Nanobody design against an Actinoplanes VOC domain-containing protein

The target was a VOC domain-containing protein from Actinoplanes sp. TBRC 11911.

Target sequence: MQILRTLVRIVVDSLDDSLPLFEDLTDTTGIRFPYREWQIGIAQDFLLVQIPAGTGPAWVIQALCVVDELSETLQTLTDGGAEILRGPTDVPSGRNIIARHSDGMVIEYLLPNADMAKLLQTAG

Starting nanobody, numbered sequentially along the chain: QVQLQESGGGLVQAGGSLRLSCAASGNIDSIYAMGWYRQAPGKEREFVAGINGDYTSYADSVKGRFTISRDNAKNTVYLQMNSLKPEDTAVYYCAAYSLLTFRAYWGQGTQVTVSS

The two are predicted to dock like this:
Amino acid sequence: MQILRTLVRIVVDSLDDSLPLFEDLTDTTGIRFPYREWQIGIAQDFLLVQIPAGTGPAWVIQALCVVDELSETLQTLTDGGAEILRGPTDVPSGRNIIARHSDGMVIEYLLPNADMAKLLQTAG
Amino acid sequence: QVQLQESGGGLVQAGGSLRLSCAASGNIDSIYAMGWYRQAPGKEREFVAGINGDYTSYADSVKGRFTISRDNAKNTVYLQMNSLKPEDTAVYYCAAYSLLTFRAYWGQGTQVTVSS
Repeated sequence: MQILRTLVRIVVDSLDDSLPLFEDLTDTTGIRFPYREWQIGIAQDFLLVQIPAGTGPAWVIQALCVVDELSETLQTLTDGGAEILRGPTDVPSGRNIIARHSDGMVIEYLLPNADMAKLLQTAG
Repeated sequence: QVQLQESGGGLVQAGGSLRLSCAASGNIDSIYAMGWYRQAPGKEREFVAGINGDYTSYADSVKGRFTISRDNAKNTVYLQMNSLKPEDTAVYYCAAYSLLTFRAYWGQGTQVTVSS
């Protein structure tokens, strides 16, 4: 089991107001796309989420960890005392687990779909 | 390792229409989301429209006039631009986000010029 990528997840009121700072800090052009009623903005390892007012979840995900395997991830989380808030659940990008760690951090662990996982194993 | 090629730009009168195309090649199965951006002379690049599966989003300045769509069989994303205004004049860029590399890939851009 490996964490292949970690993204910092930030809930914002407006991508127009918030994304430019991260574009400047990373010296990248950010991209944007929708997911359900959310607007997602990404600059390098920063993942900004614009959520409509009054519709956000009760807990705020603080990081997204892309993993190569979920069974060992789940066992490691539960052995470490984490609370599984959701999952394993199928999502459009693969299969995920959302866990609250003992210090209160909420982290999403995403296994990309099978085709993506195979490609990640061979990426040089 | 995704290549994007825009087409369909050109000169058009205000009130007219254009359809931009963005053909994707390479590791297309890794593409999670795609979108259109534009940059006018002397201005910063701005978001125009995005698509992720059945979900779409638009900048306020183009809502009701522009429509983004995707043809998965052709691996192509379109931007239908109606009721064009001179302020829509810009280089239009296509972008794709890959879940394989966790990177954005950009096209070379296509010029759209709207004359008054």

All structures and outcomes here are computed predictions, and none was measured in a lab.

Trial 1. The edit G50N in CDR2 made the starting design a far poorer predicted binder. Gly50 had lain just within reach of the target's Arg32 and Pro34, and with asparagine there the nanobody could not be placed reliably. Glycine has no side chain, so the position may have had little room for one.

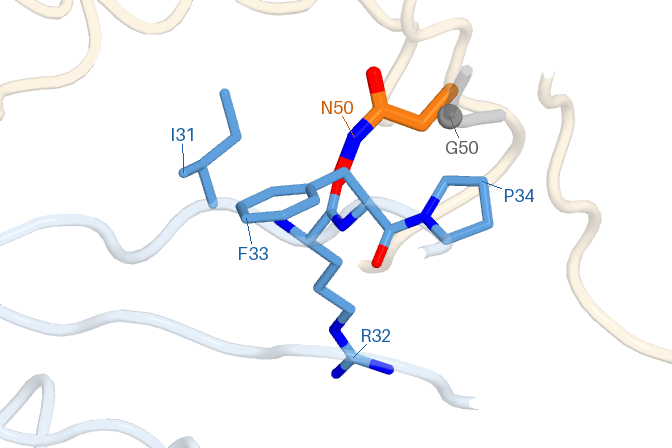
G50N near the target's Ile31, Arg32, Phe33 and Pro34, with the old side chain gray, the new one orange and target residues blue. Here and below, any dashes link polar atoms that lie close in one sampled model; the discussion ignores those that don't recur across predictions.

Trial 2. With S30F in CDR1, the modelled interface deteriorated. Ser30 had made no consistent contact, whereas the phenylalanine rested against Ala114 in a target loop. That added contact does not explain the decline, although a large hydrophobic ring may have been poorly buried by so small a partner.

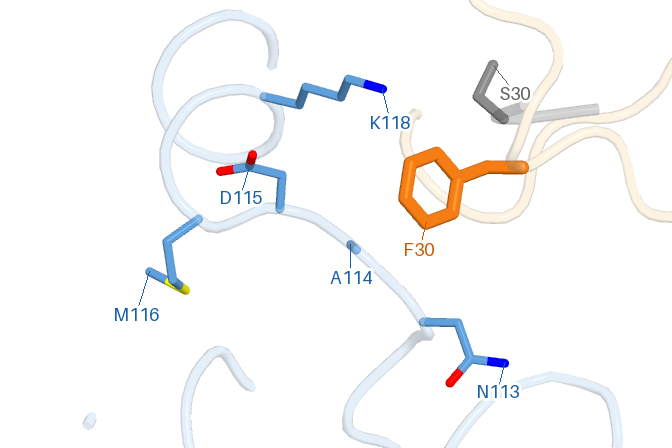
S30F beside the target's Asn113, Ala114, Asp115, Met116 and Lys118.

Trial 3. Combining I51F and T56I in CDR2 with L99F in CDR3 greatly reduced predicted binding. Ile51 and Thr56 had only grazed the target's Pro34, while Leu99 had sat against its Ser93 and Met116. The variant had no dependable binding position. Each replacement added bulk, so crowding was plausible, but no single edit could be blamed.

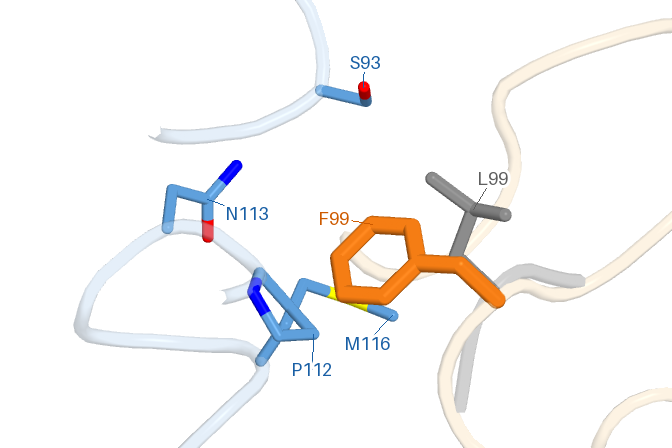
L99F, laid onto the parent's pose, with the target's Ser93, Pro112, Asn113 and Met116.

Trial 4. I51V, N52E and L100V together gave a much poorer predicted binder. In the parent sequence, Ile51 had skimmed the target's Pro34, Asn52 had lain against that proline and hydrogen-bonded to its backbone, and Leu100 had met the target's Met116 and Leu119. No clear arrangement emerged afterwards. Glutamate cannot normally donate a hydrogen bond as asparagine does, and valine has less reach than leucine; either difference could have mattered.

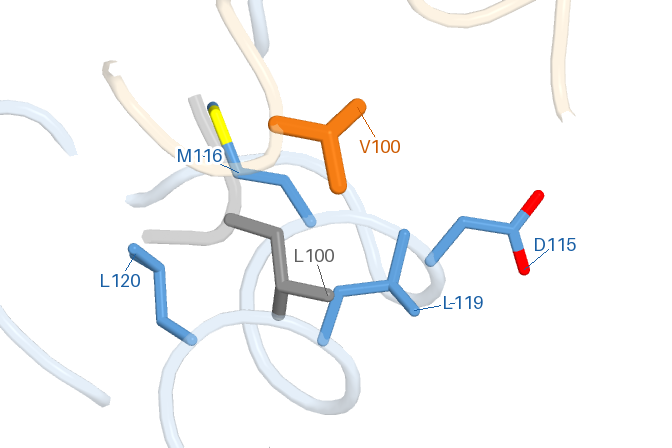
L100V with the target's Asp115, Met116, Leu119 and Leu120.

Trial 5. Predicted binding was reduced by I31N in CDR1 together with L100I and F102R in CDR3. The binder's Ile31 had no regular partner, and Leu100 had contacted the target's Met116 and Leu119. Phe102 had leaned on the target's Arg5 and Val66, with its backbone hydrogen-bonded to Arg5. The variant's placement was uncertain. A new positive charge beside Arg5 might have been repelled, but that edit was not tested alone.

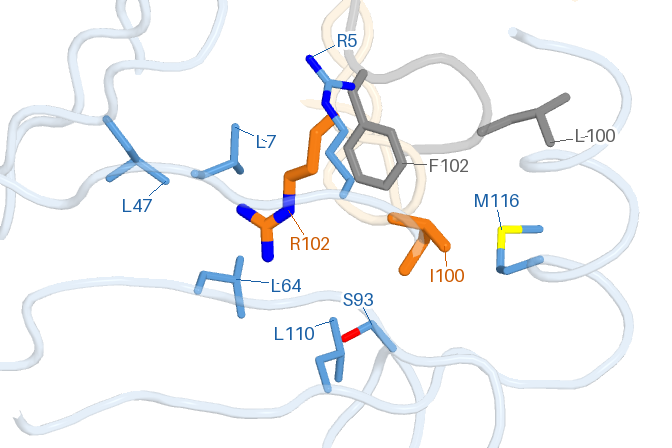
F102R and L100I with the target's Arg5, Leu7, Leu47, Leu64, Ser93, Leu110 and Met116.

Trial 6. N52I on its own made the modelled interface deteriorate sharply. Asn52 had both touched the target's Pro34 and hydrogen-bonded to its backbone, while the isoleucine variant found no convincing fit. Isoleucine is similar in size but branched and nonpolar, which suggested that the site needed the amide as well as something to fill the space.

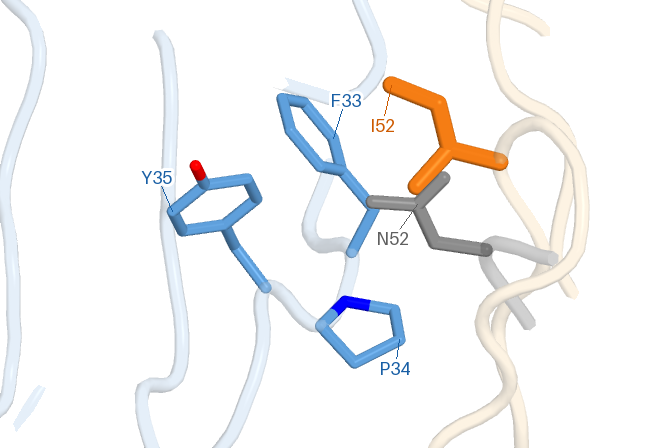
N52I next to the target's Phe33, Pro34 and Tyr35.

Trial 7. The edit N52D greatly reduced predicted binding. Asn52's hold on the target's Pro34 gave way to a complex that could not be modelled with confidence. Aspartate keeps asparagine's shape, but it is negatively charged and cannot normally donate a hydrogen bond to a backbone carbonyl. Glutamate and isoleucine cannot either, so a need for a donor fitted every replacement tried here.

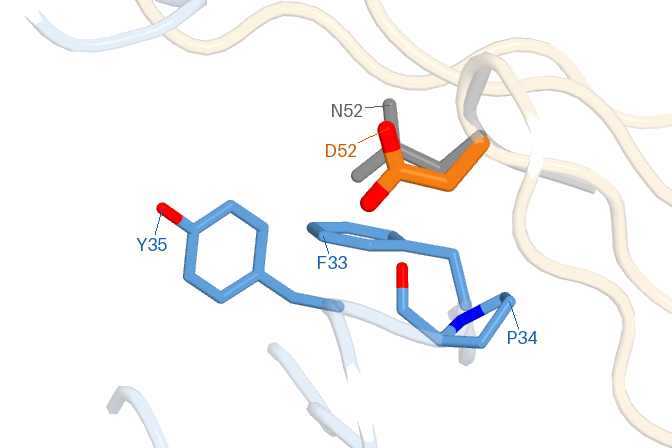
N52D, overlaid on the parent's pose, by the target's Phe33, Pro34 and Tyr35.

Trial 8. S30D alone produced a far poorer predicted binder. Ser30 had no lasting contact to lose, yet the aspartate variant could not be positioned reliably on the target. The contacts offered no explanation.

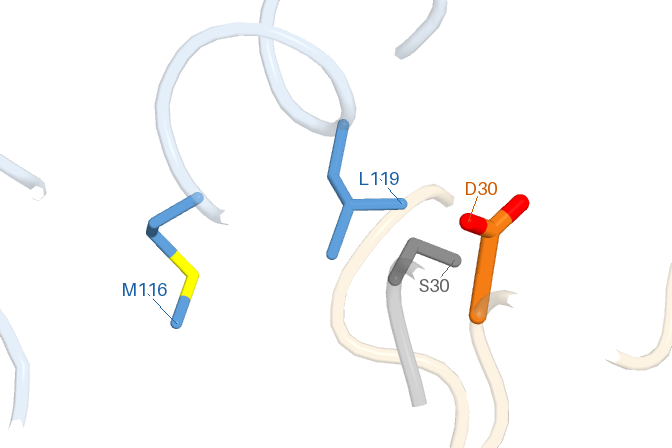
S30D with the target's Met116 and Leu119.

Trial 9. With Y97H, L99F and L100Y in CDR3, the modelled interface deteriorated badly. Tyr97 had covered a hydrophobic patch formed by the target's Ile31, Phe33 and Ile42. Leu99 had met the target's Ser93 and Met116, and Leu100 its Met116 and Leu119. The variant yielded no trustworthy complex. The smaller, polar histidine may have covered the patch less well, or the new aromatic rings may have crowded the loop.

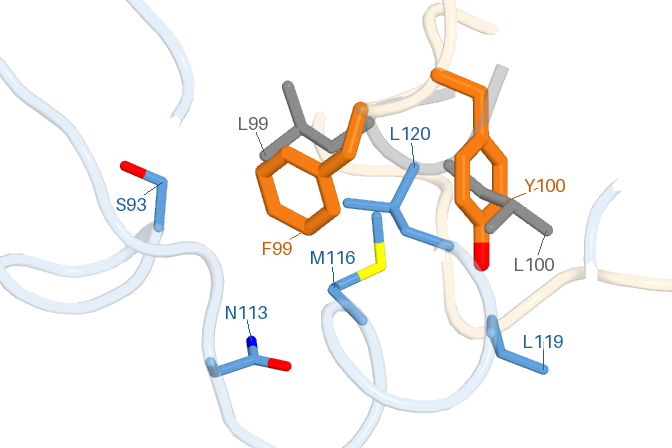
L100Y and L99F, placed on the parent's pose, with the target's Ser93, Asn113, Met116, Leu119 and Leu120.

Trial 10. The CDR3 edits Y97R, F102M and A104V left predicted binding much reduced. Tyr97 had lain over the target's Ile31, Phe33 and Ile42, Phe102 against its Arg5 and Val66, and Ala104 against its Ile31. No settled pose replaced these contacts. Arginine's charge seemed ill suited to the hydrophobic patch, and valine might have been too large beside the target's Ile31, but the effects could not be separated.

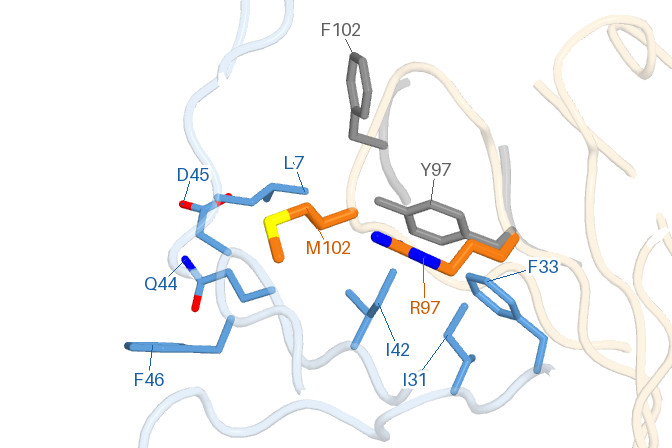
F102M and Y97R, superposed on the parent's pose, with the target's Leu7, Ile31, Phe33, Ile42, Gln44, Asp45 and Phe46.

Trial 11. After D29N, T56Y and L99I, predicted binding was essentially unchanged. The binder's residue 29 still had no steady partner, and Tyr56 brushed the target's Pro34 as Thr56 had. Ile99 kept the contact with the target's Met116 but exchanged Ser93 for Pro112, while framework Arg45 lost touch with the target's Thr29. Keeping an aliphatic side chain at 99 appeared tolerable. The starting design remained the parent sequence.

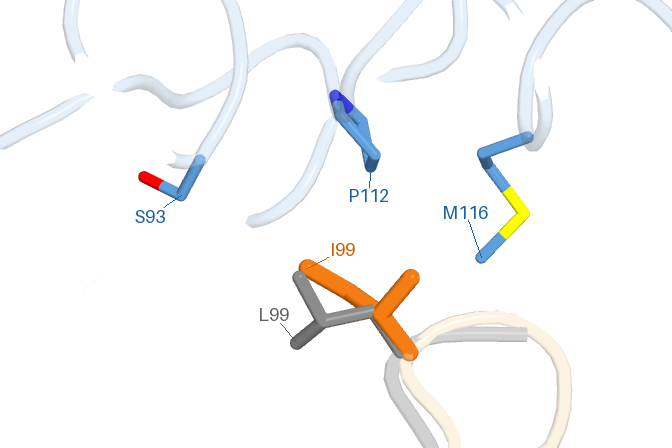
L99I among the target's Ser93, Pro112 and Met116.

Trial 12. S30D, L100I and F102G together improved the modelled interface greatly, and the variant became the parent sequence. The nanobody shifted on the target. Asp30, at a previously idle position, now grazed the target's Ala114, and residue 100 moved from the target's Met116 and Leu119 to its Pro112. Gly102 kept only a faint contact with the target's Arg5, giving up Phe102's packing and backbone hydrogen bond. Instead, Tyr97 and the backbone of Leu99 formed hydrogen bonds to Arg5, while framework Arg45 left the target's Thr29.

Removing the ring may have let CDR3 settle around Arg5, but F102G was never tested alone. S30D and L100I had both appeared in poorer variants, so the gain could be credited only to the combination.

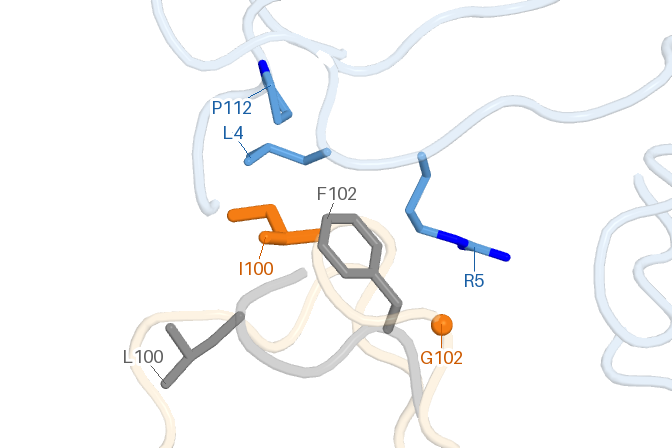
L100I and F102G, with the old binder laid onto the new pose, near the target's Leu4, Arg5 and Pro112.

Trial 13. Y32F, Y55R and T56S left predicted binding about the same, and were not kept. Phe32 retained Tyr32's contacts with the target's Phe33 and Ser93 and added its Tyr35. Tyr55 had touched the target's Pro34, Tyr35, Arg36 and Pro92; Arg55 kept only Pro34 and Arg36, but hydrogen-bonded to the Arg36 backbone. Ser56 stayed at the fringe of Pro34. In the framework, Tyr37 and Arg45 reached the target's Thr29, while Glu44 came near the target's similarly charged Asp24. Gains and losses may have cancelled.

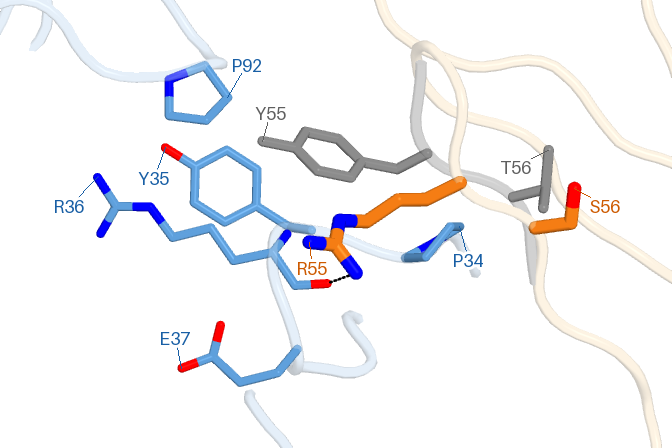
Y55R and T56S with the target's Pro34, Tyr35, Arg36, Glu37 and Pro92.

Trial 14. The single CDR2 edit Y55L gave a better predicted binder, which became the parent sequence. Leucine kept the tyrosine's contacts with the target's Pro34, Tyr35 and Arg36 and dropped the one with Pro92. Framework Arg45 also returned to the target's Thr29, although that had brought no net gain in trial 13. A compact hydrophobic side chain may have fitted this stretch more snugly than a long aromatic one.

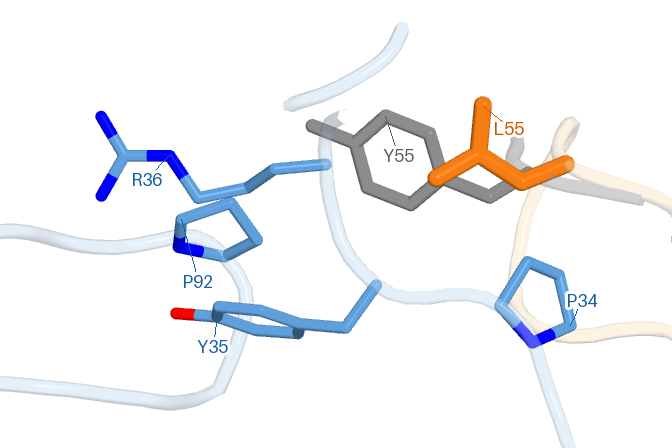
Y55L against the target's Pro34, Tyr35, Arg36 and Pro92.

Trial 15. Under Y32M, I51F and D54P, the modelled interface deteriorated severely. Tyr32 had rested on the target's Phe33 and Ser93, Ile51 had been at the edge of its Pro34, and Asp54 had no regular contact. The variant's position on the target was unresolved. Losing the aromatic ring, enlarging residue 51 or constraining CDR2 with proline could each have contributed. I51F had also appeared in trial 3, again with other edits.

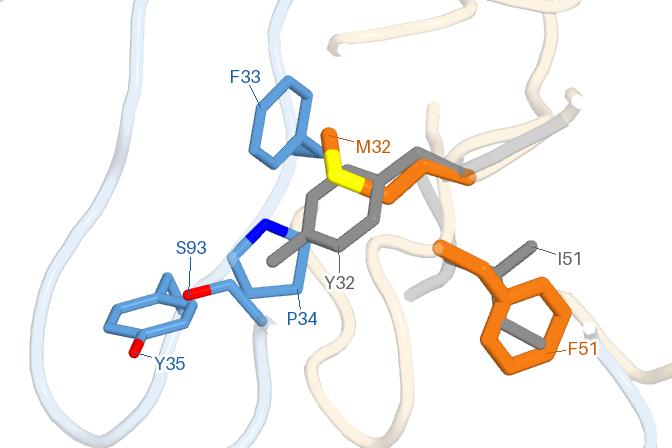
Y32M and I51F, mapped onto the parent's pose, with the target's Phe33, Pro34, Tyr35 and Ser93.

Trial 16. D29E, S57N and G102S made a much poorer predicted binder. Asp29 had skirted the target's Ala114, Asp115 and Met116, whereas Glu29 lay against its Leu119. Asn57 preserved Ser57's contact with the target's Pro34 and hydrogen bond to Gln39, and added packing with its Phe33 and Gln39. Ser102 pressed against the target's Arg5 and hydrogen-bonded to it, but the bonds from Tyr97 and the Leu99 backbone to Arg5 disappeared. That loss may have outweighed the new contacts, though no edit was isolated.

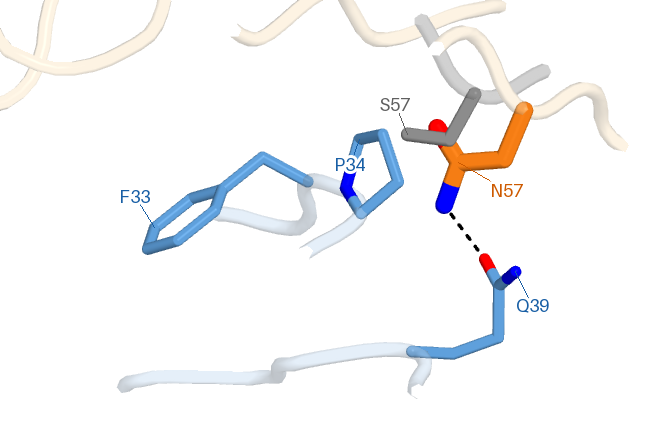
S57N with the target's Phe33, Pro34 and Gln39.

Trial 17. Predicted binding was reduced by A33G in CDR1, and the parent sequence was retained. The methyl group of Ala33 had sat against the target's Phe33, which glycine scarcely reached. New contacts from Tyr32 to the target's Tyr35 and from Ile100 to its Leu119 did not compensate. The edit probably left a small gap beside the ring and may have loosened the loop.

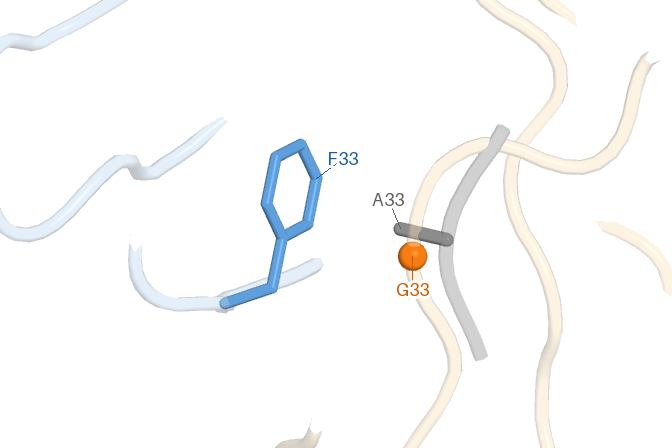
A33G facing the target's Phe33.

The best design came from trial 14 and carried S30D, Y55L, L100I and F102G. It was a far better predicted binder than the start, with moderate confidence in its modelled interface.

Final sequence: QVQLQESGGGLVQAGGSLRLSCAASGNIDDIYAMGWYRQAPGKEREFVAGINGDLTSYADSVKGRFTISRDNAKNTVYLQMNSLKPEDTAVYYCAAYSLITGRAYWGQGTQVTVSS

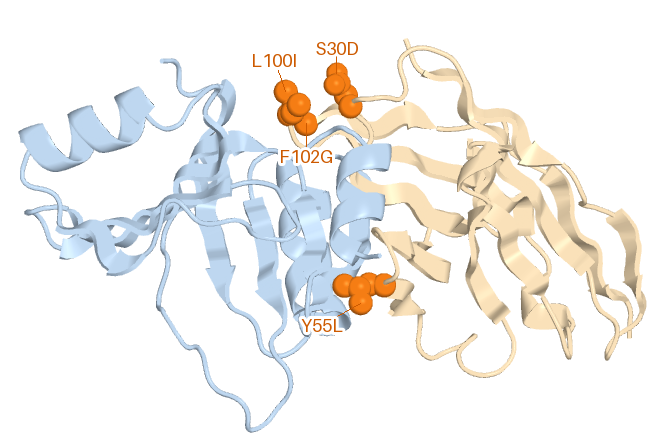
The final complex, with the target pale blue, the binder pale orange and side chains that differ from the start as orange spheres.

The predictions favored a binder that covered the target's strand from Ile31 to Tyr35. Tyr97 lay over the target's Ile31, Phe33 and Ile42, with an aromatic residue at 32 and the small Ala33 also meeting Phe33. Framework Tyr37, Arg45, Phe47 and Trp106, together with Ala104, covered the target's Thr29, Ile31 and Arg32, and Tyr37 hydrogen-bonded to the Arg32 backbone. Most of those supporting residues were never varied.

Around the target's Pro34, the predictions favored glycine at 50, the hydrogen-bonding amide of Asn52 and leucine over tyrosine at 55, with Ser57 bonded to the target's Gln39. In CDR3 they favored glycine at 102 and isoleucine at 100, against the target's Pro112, as a set with Asp30. That set brought Tyr97 and the Leu99 backbone into hydrogen bonds with the target's Arg5. Toward the margins, framework Asn72 touched the target's Leu120, and Asp60 remained near the like charge of the target's Asp16.

The clearest changes to avoid, by these predictions, were asparagine at 50, nonpolar or acidic residues at 52 and glycine at 33, along with phenylalanine or aspartate at 30 as lone edits to the starting design. Combined edits also argued, less firmly, against replacing Tyr97, putting aromatic rings at 51, 99 or 100, or disturbing the hydrogen bonds to the target's Arg5.